# A nanobody against a DUF2237 protein

The starting design is a nanobody (VHH) modelled against a DUF2237 domain-containing protein from Pseudomonadota. Residues are numbered sequentially along each chain, not by an antibody scheme.

Target: MCYEKNALNVLETKLQPCSINPLTGFYRDGYCKTFNNDVGQHIICSEMNQAFLDFSKTRGNDLITAVPEYNFRGLTPGDRWCLCADRWIEAFNNNIAPTVVLESTNIKMLEKIDFNTLKKFGIEFQNLN

Starting nanobody: QVQLQESGGGLVQAGGSLRLSCAASGTDLESYAVGWYRQAPGKERELVAGIIGGDITNYADSVKSRFTISRDNAKNTVYLQMNSLKPEDTAVYYCAAQLDFGPSVAYWGQGTQVTVSS

Modelled complex:
Amino acid sequence: MCYEKNALNVLETKLQPCSINPLTGFYRDGYCKTFNNDVGQHIICSEMNQAFLDFSKTRGNDLITAVPEYNFRGLTPGDRWCLCADRWIEAFNNNIAPTVVLESTNIKMLEKIDFNTLKKFGIEFQNLN
Amino acid sequence: QVQLQESGGGLVQAGGSLRLSCAASGTDLESYAVGWYRQAPGKERELVAGIIGGDITNYADSVKSRFTISRDNAKNTVYLQMNSLKPEDTAVYYCAAQLDFGPSVAYWGQGTQVTVSS
Repeated sequence: MCYEKNALNVLETKLQPCSINPLTGFYRDGYCKTFNNDVGQHIICSEMNQAFLDFSKTRGNDLITAVPEYNFRGLTPGDRWCLCADRWIEAFNNNIAPTVVLESTNIKMLEKIDFNTLKKFGIEFQNLN
Repeated sequence: QVQLQESGGGLVQAGGSLRLSCAASGTDLESYAVGWYRQAPGKERELVAGIIGGDITNYADSVKSRFTISRDNAKNTVYLQMNSLKPEDTAVYYCAAQLDFGPSVAYWGQGTQVTVSS
């Protein structure tokens, strides 16, 4: 088997689905799973906002415009998506990173950013108020 | 139609260098994450280096500091500069293009052989 079985999230529990509508994930199964042929490492479940979508488009990653050939309808604020890890890091370095769903974010993301920093973007912790 | 064409492979002695090229037609590569992969006989294809967006790069541990991935937008080409080559780098090298919003690798090149002799 070439894909991740029994994948864990950054909380060290079973990886939860990120989104079925829109259908996301490198395998288009709703999960932020990866393996050796995913150059983008689509491992961080991010909740879109307009500021991030506009920023990402200016950086050459147009997530807004539909591409029907790839069954991609474009993203709008509130949609969840298994974002390319380095695109999230780019946004983080520019103070515009979107909210993260920690239960749906692959533990491999911790190879790129420490948990305490990532946790600050977790929807599970930001919405406690 | 999107097509990827690798070139620059060949036979080289250990310690030598090669520069691989991946030229694209039918699309602008800058909108893709581009990876160089290699496959040695009897082994699985492995990602060697990747370049994403505005020159975000990553490398397999086995090739860090020896290989450099780069992009020339004017030529619509991605390069892999391979220095300090070792016999274990012998493989067929493929480039592949992937969309940030697309599943799995969208396009593969046909591959170029790199052979490093002792």

The nanobody's CDR3 lies across several target loops, with F101 among the target's L63, V67, F72 and W81, and D100 in a salt bridge to the target's R87. From CDR2, I52 and I56 meet the target's C84 and D86, while the nanobody's A33, Y37 and L47 gather around the target's N37 and V39. Every structure and outcome here comes from computation, not measurement.

## CDR2 and the CDR3 loop

Can I order G53→Y/V105→I without worrying about losing binding? G53 in CDR2 grazes the target's R87, and V105 in CDR3 makes no lasting contact.

No, predicted binding drops, and the mutant cannot be placed reliably. A tyrosine may be too bulky where glycine sat, though either mutation could be responsible.

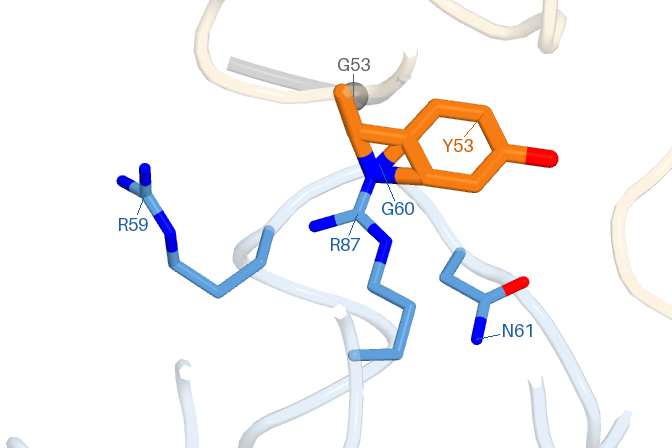
G53→Y near the target's R59, N61 and R87, with the old side chain gray, the new one orange and target residues blue. These views use one predicted model apiece and draw its polar contacts as dashes; the text counts only contacts that most of the models share.

Does I56→V/F101→I lose affinity? I56 rests on the target's D86, while F101 fills the hydrophobic patch around the target's V67 and F72.

Yes, modelled affinity is lost, and the binding position becomes uncertain. Both side chains shrink, and isoleucine probably cannot cover the patch as a flat ring does.

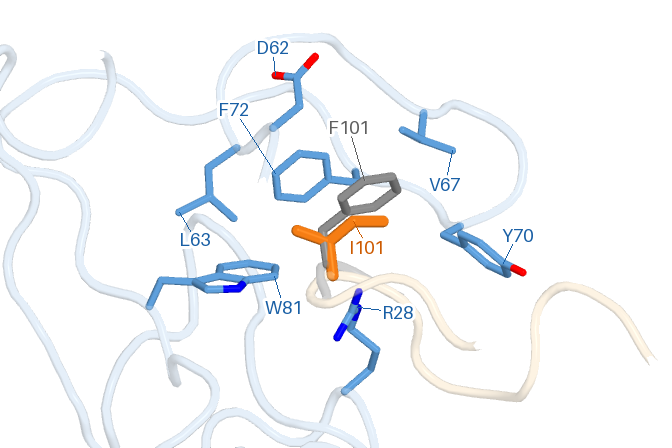
F101→I with the target's L63, V67, F72 and W81.

Y32→S/G54→A: keep or toss? Neither Y32 in CDR1 nor G54 in CDR2 steadily touches the target.

Either would do, as expected binding is about the same. The new residues also stay clear of the target, which likely explains the tolerance despite small contact changes elsewhere. The starting design is retained.

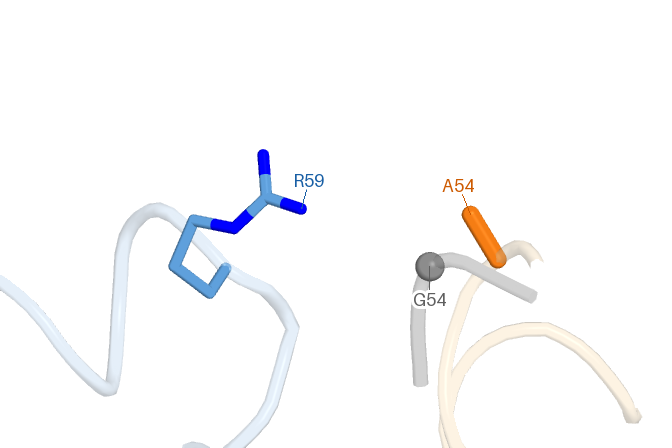
G54→A and the target's R59.

Could you tell me whether I52→Y/D100→Y improves affinity? I52 lies against the target's C84. D100 pairs with the target's R87, touches its N61 and hydrogen-bonds through the backbone to its H42.

No, predicted affinity falls, and no dependable complex emerges. Two large rings may crowd this region, and tyrosine cannot form the salt bridge.

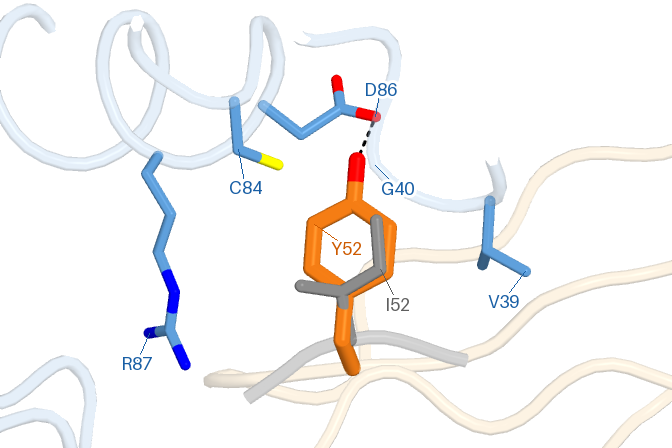
I52→Y with the target's V39, C84, D86 and R87.

Is binding worse or better with L99→R/A106→L? Both are in CDR3, where L99 leans on the target's Y70 and A106 has no regular partner.

Better, by prediction, and this becomes the best design so far. R99 keeps the contact with Y70, whose ring suits arginine's long chain and flat, charged tip. L106 reaches the target's N37, and the nanobody's Q98 gains a hydrogen bond to the backbone of the target's V39. The wider contact may explain the gain, but neither mutation can be credited alone.

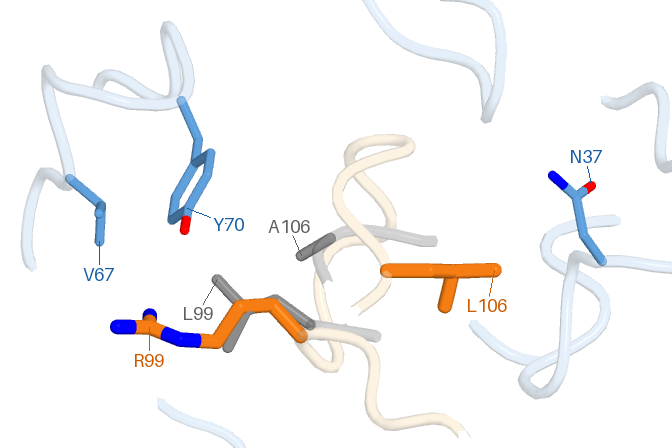
L99→R/A106→L with the target's N37, V67 and Y70.

## Around the target's V39 and its aromatic patch

Is G35→T/S104→T safe to order? G35, at the end of CDR1, only brushes the target's V39, and S104 in CDR3 brushes its F26.

No, binding likely drops. T35 gets no firmer hold on V39, and the backbone of T104 bonds to the target's Y70. The nanobody shifts, and its A33 and Y37 lose their packing around the target's V39. The branched side chains may disturb a close fit.

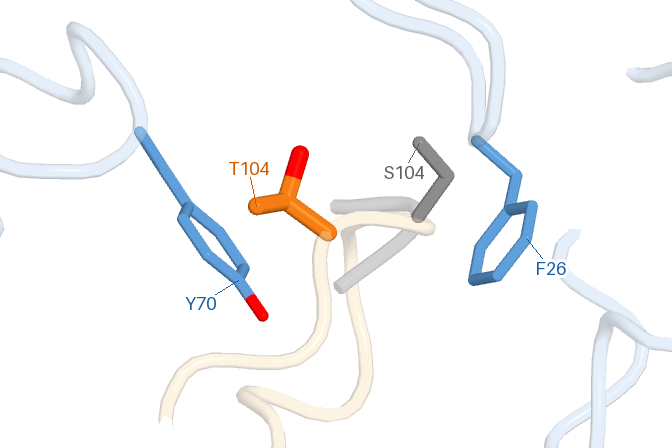
S104→T with the target's F26 and Y70.

Does F101→Y/V105→M cost affinity? F101 now sits against the target's V67, Y70 and F72, with its backbone bonded to the target's R28. V105 also touches Y70.

Yes, computed affinity declines. Y101 preserves the phenylalanine's contacts, but M105 leaves Y70. The nanobody's D100 also rearranges its hydrogen bonds and loses its salt bridge to the target's R87. These losses, or a hydroxyl in a greasy patch, could account for the decline.

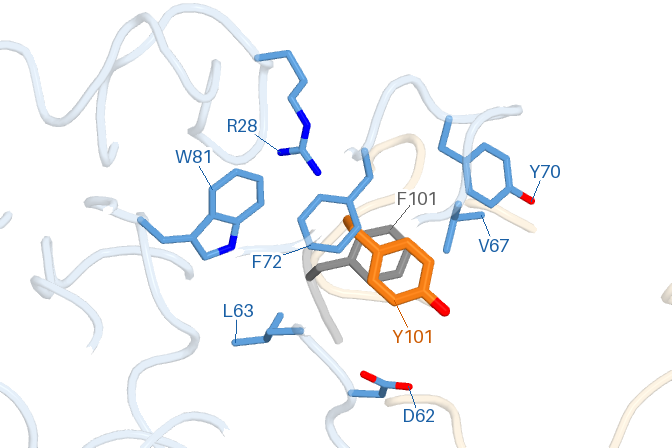
F101→Y with the target's R28, V67, Y70 and F72.

Keep or toss G35→A/F101→W? G35 is only just in reach of the target's V39, and F101 has its ring in the hydrophobic patch and its backbone on the target's R28.

Toss, since modelled binding worsens. A35 now meets V39 and W101 adds the target's L63, but the bond to R28 disappears and the nanobody's R99 leaves the target's Y70. The larger ring may gain surface by displacing the loop.

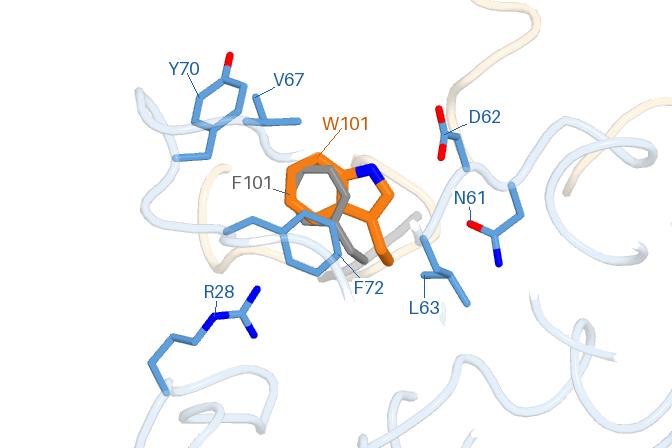
G35→A's partner mutation, F101→W, with the target's R28, L63, V67, Y70 and F72.

Would you tell me whether D100→N/P103→K improves affinity? D100 engages the target's H42, N61 and R87, and P103 rests on its Y70.

No, predicted affinity drops sharply, with no trustworthy placement of the mutant. Asparagine gives up the charge without adding reach, and removing proline may loosen CDR3.

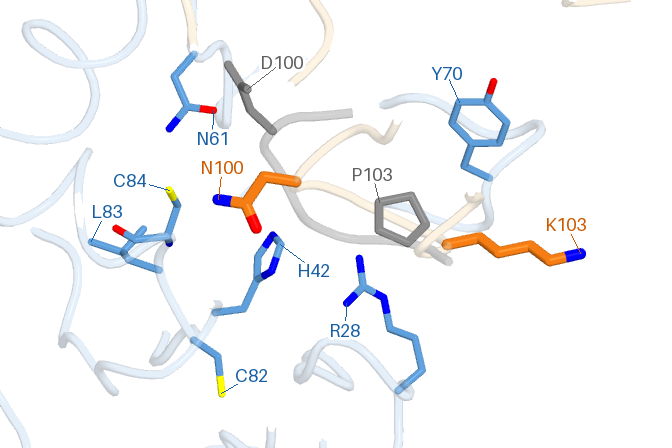
D100→N/P103→K with the target's R28, H42, N61 and Y70.

Does G50→V/D100→Q make binding worse or better? G50 in CDR2 scarcely reaches the target's V39, while D100 holds the salt bridge to the target's R87 and contacts its H42 and N61.

Far better in the prediction, making this the best design so far. V50 nestles against V39, apparently filling a gap with hydrophobic surface. Q100 keeps the H42 and N61 contacts and hydrogen-bonds to both R87 and the backbone of the target's G60. The salt bridge is therefore dispensable here, perhaps because glutamine reaches farther than aspartate or asparagine. The two mutations' shares of the gain are unknown.

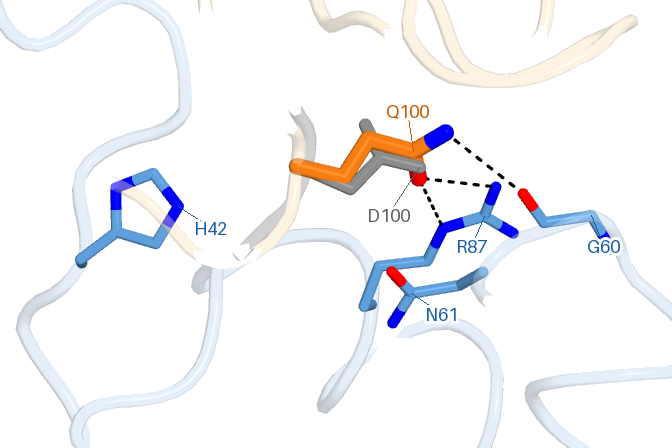
D100→Q with the target's H42, G60, N61 and R87.

Can I order G35→W/R99→Y without risking binding? G35 lies just at the edge of the target's V39, and R99 lies against its Y70.

No, binding is expected to fall steeply, and the model finds no convincing arrangement. Every replacement of G35 has been part of a poorer mutant, suggesting little room there, although Y99 may contribute.

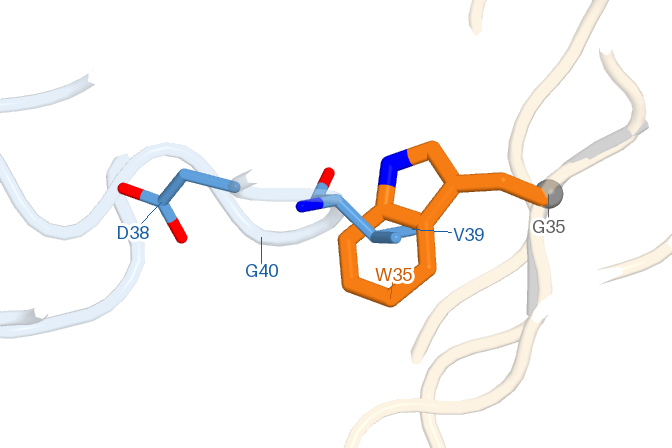
G35→W laid onto the earlier design's pose, with the target's D38, V39 and G40.

## The CDR3 turn and the CDR2 flank

Does G102→N/Y107→N lose affinity? The backbone of G102 hydrogen-bonds to the target's R28 and H42. Y107 both bonds to and rests against the target's Y70.

Yes, a great deal of predicted affinity is lost. N102 touches Y70 in place of those backbone bonds, N107 loses contact, and the nanobody's Q100 lets go of the target's H42 and G60. The turn probably depends on a backbone shape that glycine adopts most easily.

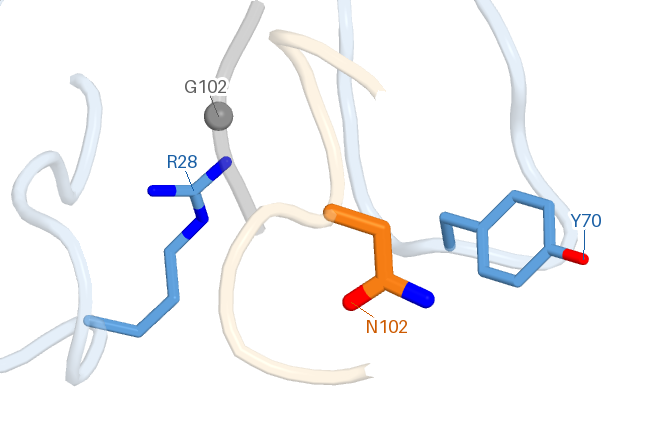
G102→N with the target's R28 and Y70, the old binder laid onto the new pose.

V50→F/P103→Y: keep or toss? V50 meets the target's V39, and P103 its Y70.

Toss, for computed binding is much worse. Both rings keep those partners, with F50 adding the target's D86 and Y103 its R28. Yet the nanobody's I52 loses the target's C84, and Y107 no longer lies against Y70. The bulk may push neighbours aside, or the turn may need its proline.

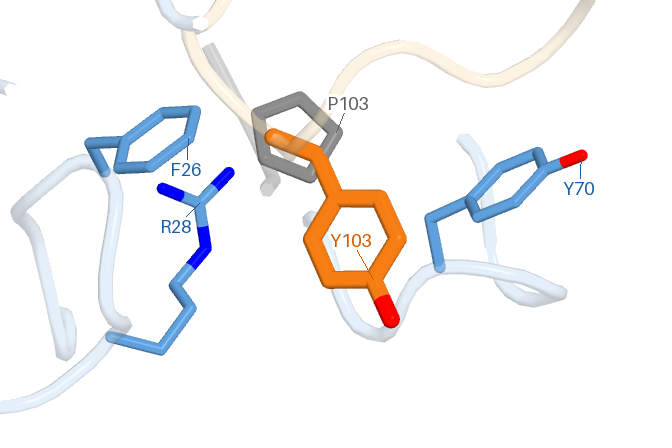
P103→Y with the target's F26, R28 and Y70.

I'd be obliged to know whether I52→V/R99→Y improves affinity. I52 touches the target's C84 and R87, and R99 its Y70.

No, modelled affinity drops a long way. The new residues keep these contacts, and V52 adds the target's D86, so their own contacts do not explain the loss. Nearby, the nanobody's D55 loses a salt bridge to the target's R59, and I56 leaves R87. Both mutants carrying Y99 fare very poorly, which casts suspicion on it without proving it responsible.

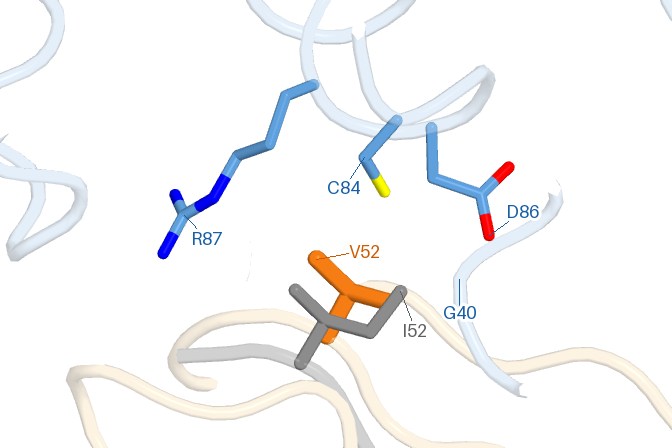
I52→V with the target's C84, D86 and R87.

Is binding worse or better with D55→S/P103→E? D55 in CDR2 pairs with the target's R59 but sits near its like-charged E90. P103 lies on the target's Y70.

Worse, as predicted. S55 escapes the repulsion but forfeits the salt bridge. E103 still meets Y70, while the nanobody's F101 loses its backbone bond to the target's R28. Each mutant lacking P103 has fared worse, consistent with proline bracing the turn.

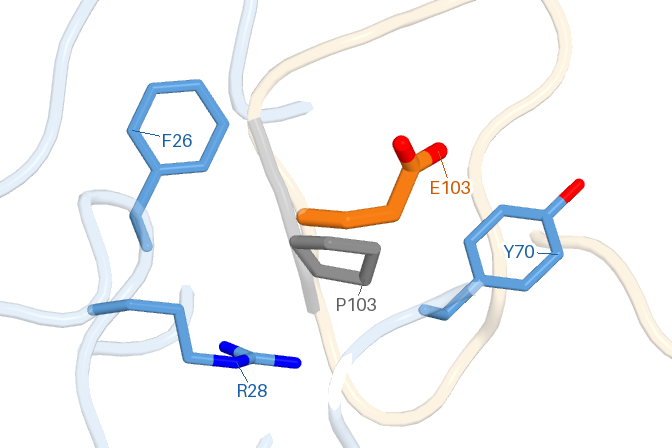
P103→E with the target's F26, R28 and Y70.

Can I order N58→R/V105→I and expect binding to hold? N58 in CDR2 hydrogen-bonds to the target's D86, and V105 skims its Y70.

Yes, binding should improve, and this becomes the best design so far. R58 forms a salt bridge with D86 and hydrogen-bonds to the target's Q41 and the backbone of its V39, although it also approaches the target's positive K112. I105 still only skims Y70. Arginine's reach and charge are the likelier explanation, but it is not tested alone.

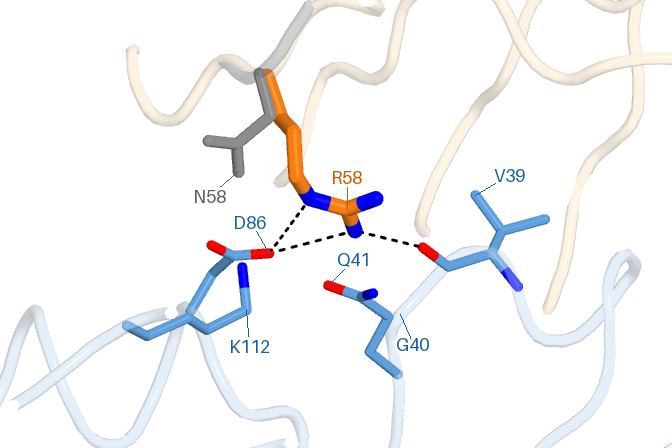
N58→R with the target's V39, Q41, D86 and K112.

Does S104→D/Y107→A lose affinity? S104 lies against the target's F26, bonded backbone to backbone, and Y107 hydrogen-bonds to the target's Y70.

Yes, the predicted loss is large. Neither new residue holds the target, the nanobody's P103 slips from Y70 toward the target's F26 and R28, and L106 leaves the target's N37. Removing anchors on this side of CDR3 probably lets the loop slide.

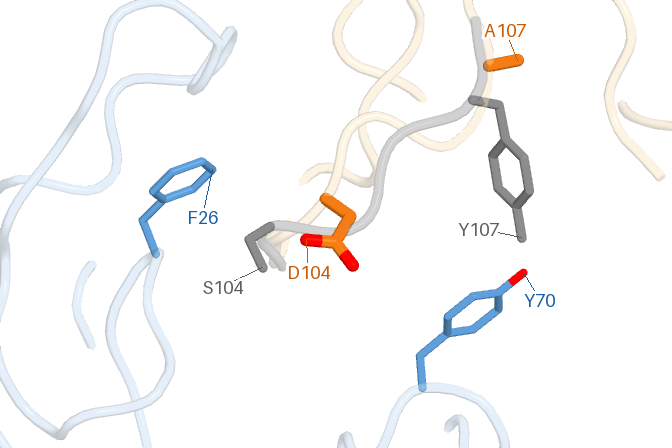
S104→D/Y107→A with the target's F26 and Y70.

## What this target wants

The best design overall carries G50→V/N58→R/L99→R/D100→Q/V105→I/A106→L. It has a confidently modelled interface and is predicted to bind far better than the starting design.

Final nanobody: QVQLQESGGGLVQAGGSLRLSCAASGTDLESYAVGWYRQAPGKERELVAVIIGGDITRYADSVKSRFTISRDNAKNTVYLQMNSLKPEDTAVYYCAAQRQFGPSILYWGQGTQVTVSS

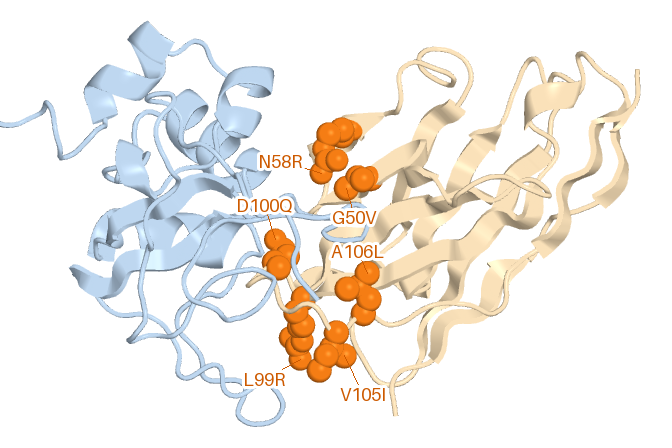
The final complex, with the target pale blue, the binder pale orange and side chains that differ from the start as orange spheres.

The predictions favor a CDR3 whose backbone stays bonded to the target's F26, R28 and H42, with F101, G102, P103 and S104 intact. Phenylalanine suits the patch formed by the target's V67, Y70 and F72. The nanobody's R99 and Y107 attend the target's Y70, L106 covers its N37, and the long, neutral Q100 links its G60 and R87.

Around the target's V39, they favor a modest hydrophobic side chain at nanobody position 50, alongside A33, Y37 and Q98, with glycine left at 35. Along CDR2, they favor isoleucines at 52 and 56 and complementary charges, with the nanobody's R58 facing the target's D86 and its D55 facing the target's R59.

They disfavor new aromatic bulk at nanobody positions 35, 50, 52, 53, 99 and 100, and changes to the CDR3 turn, even when these add contacts. Because the mutations come in pairs, each preference for a single position remains an inference.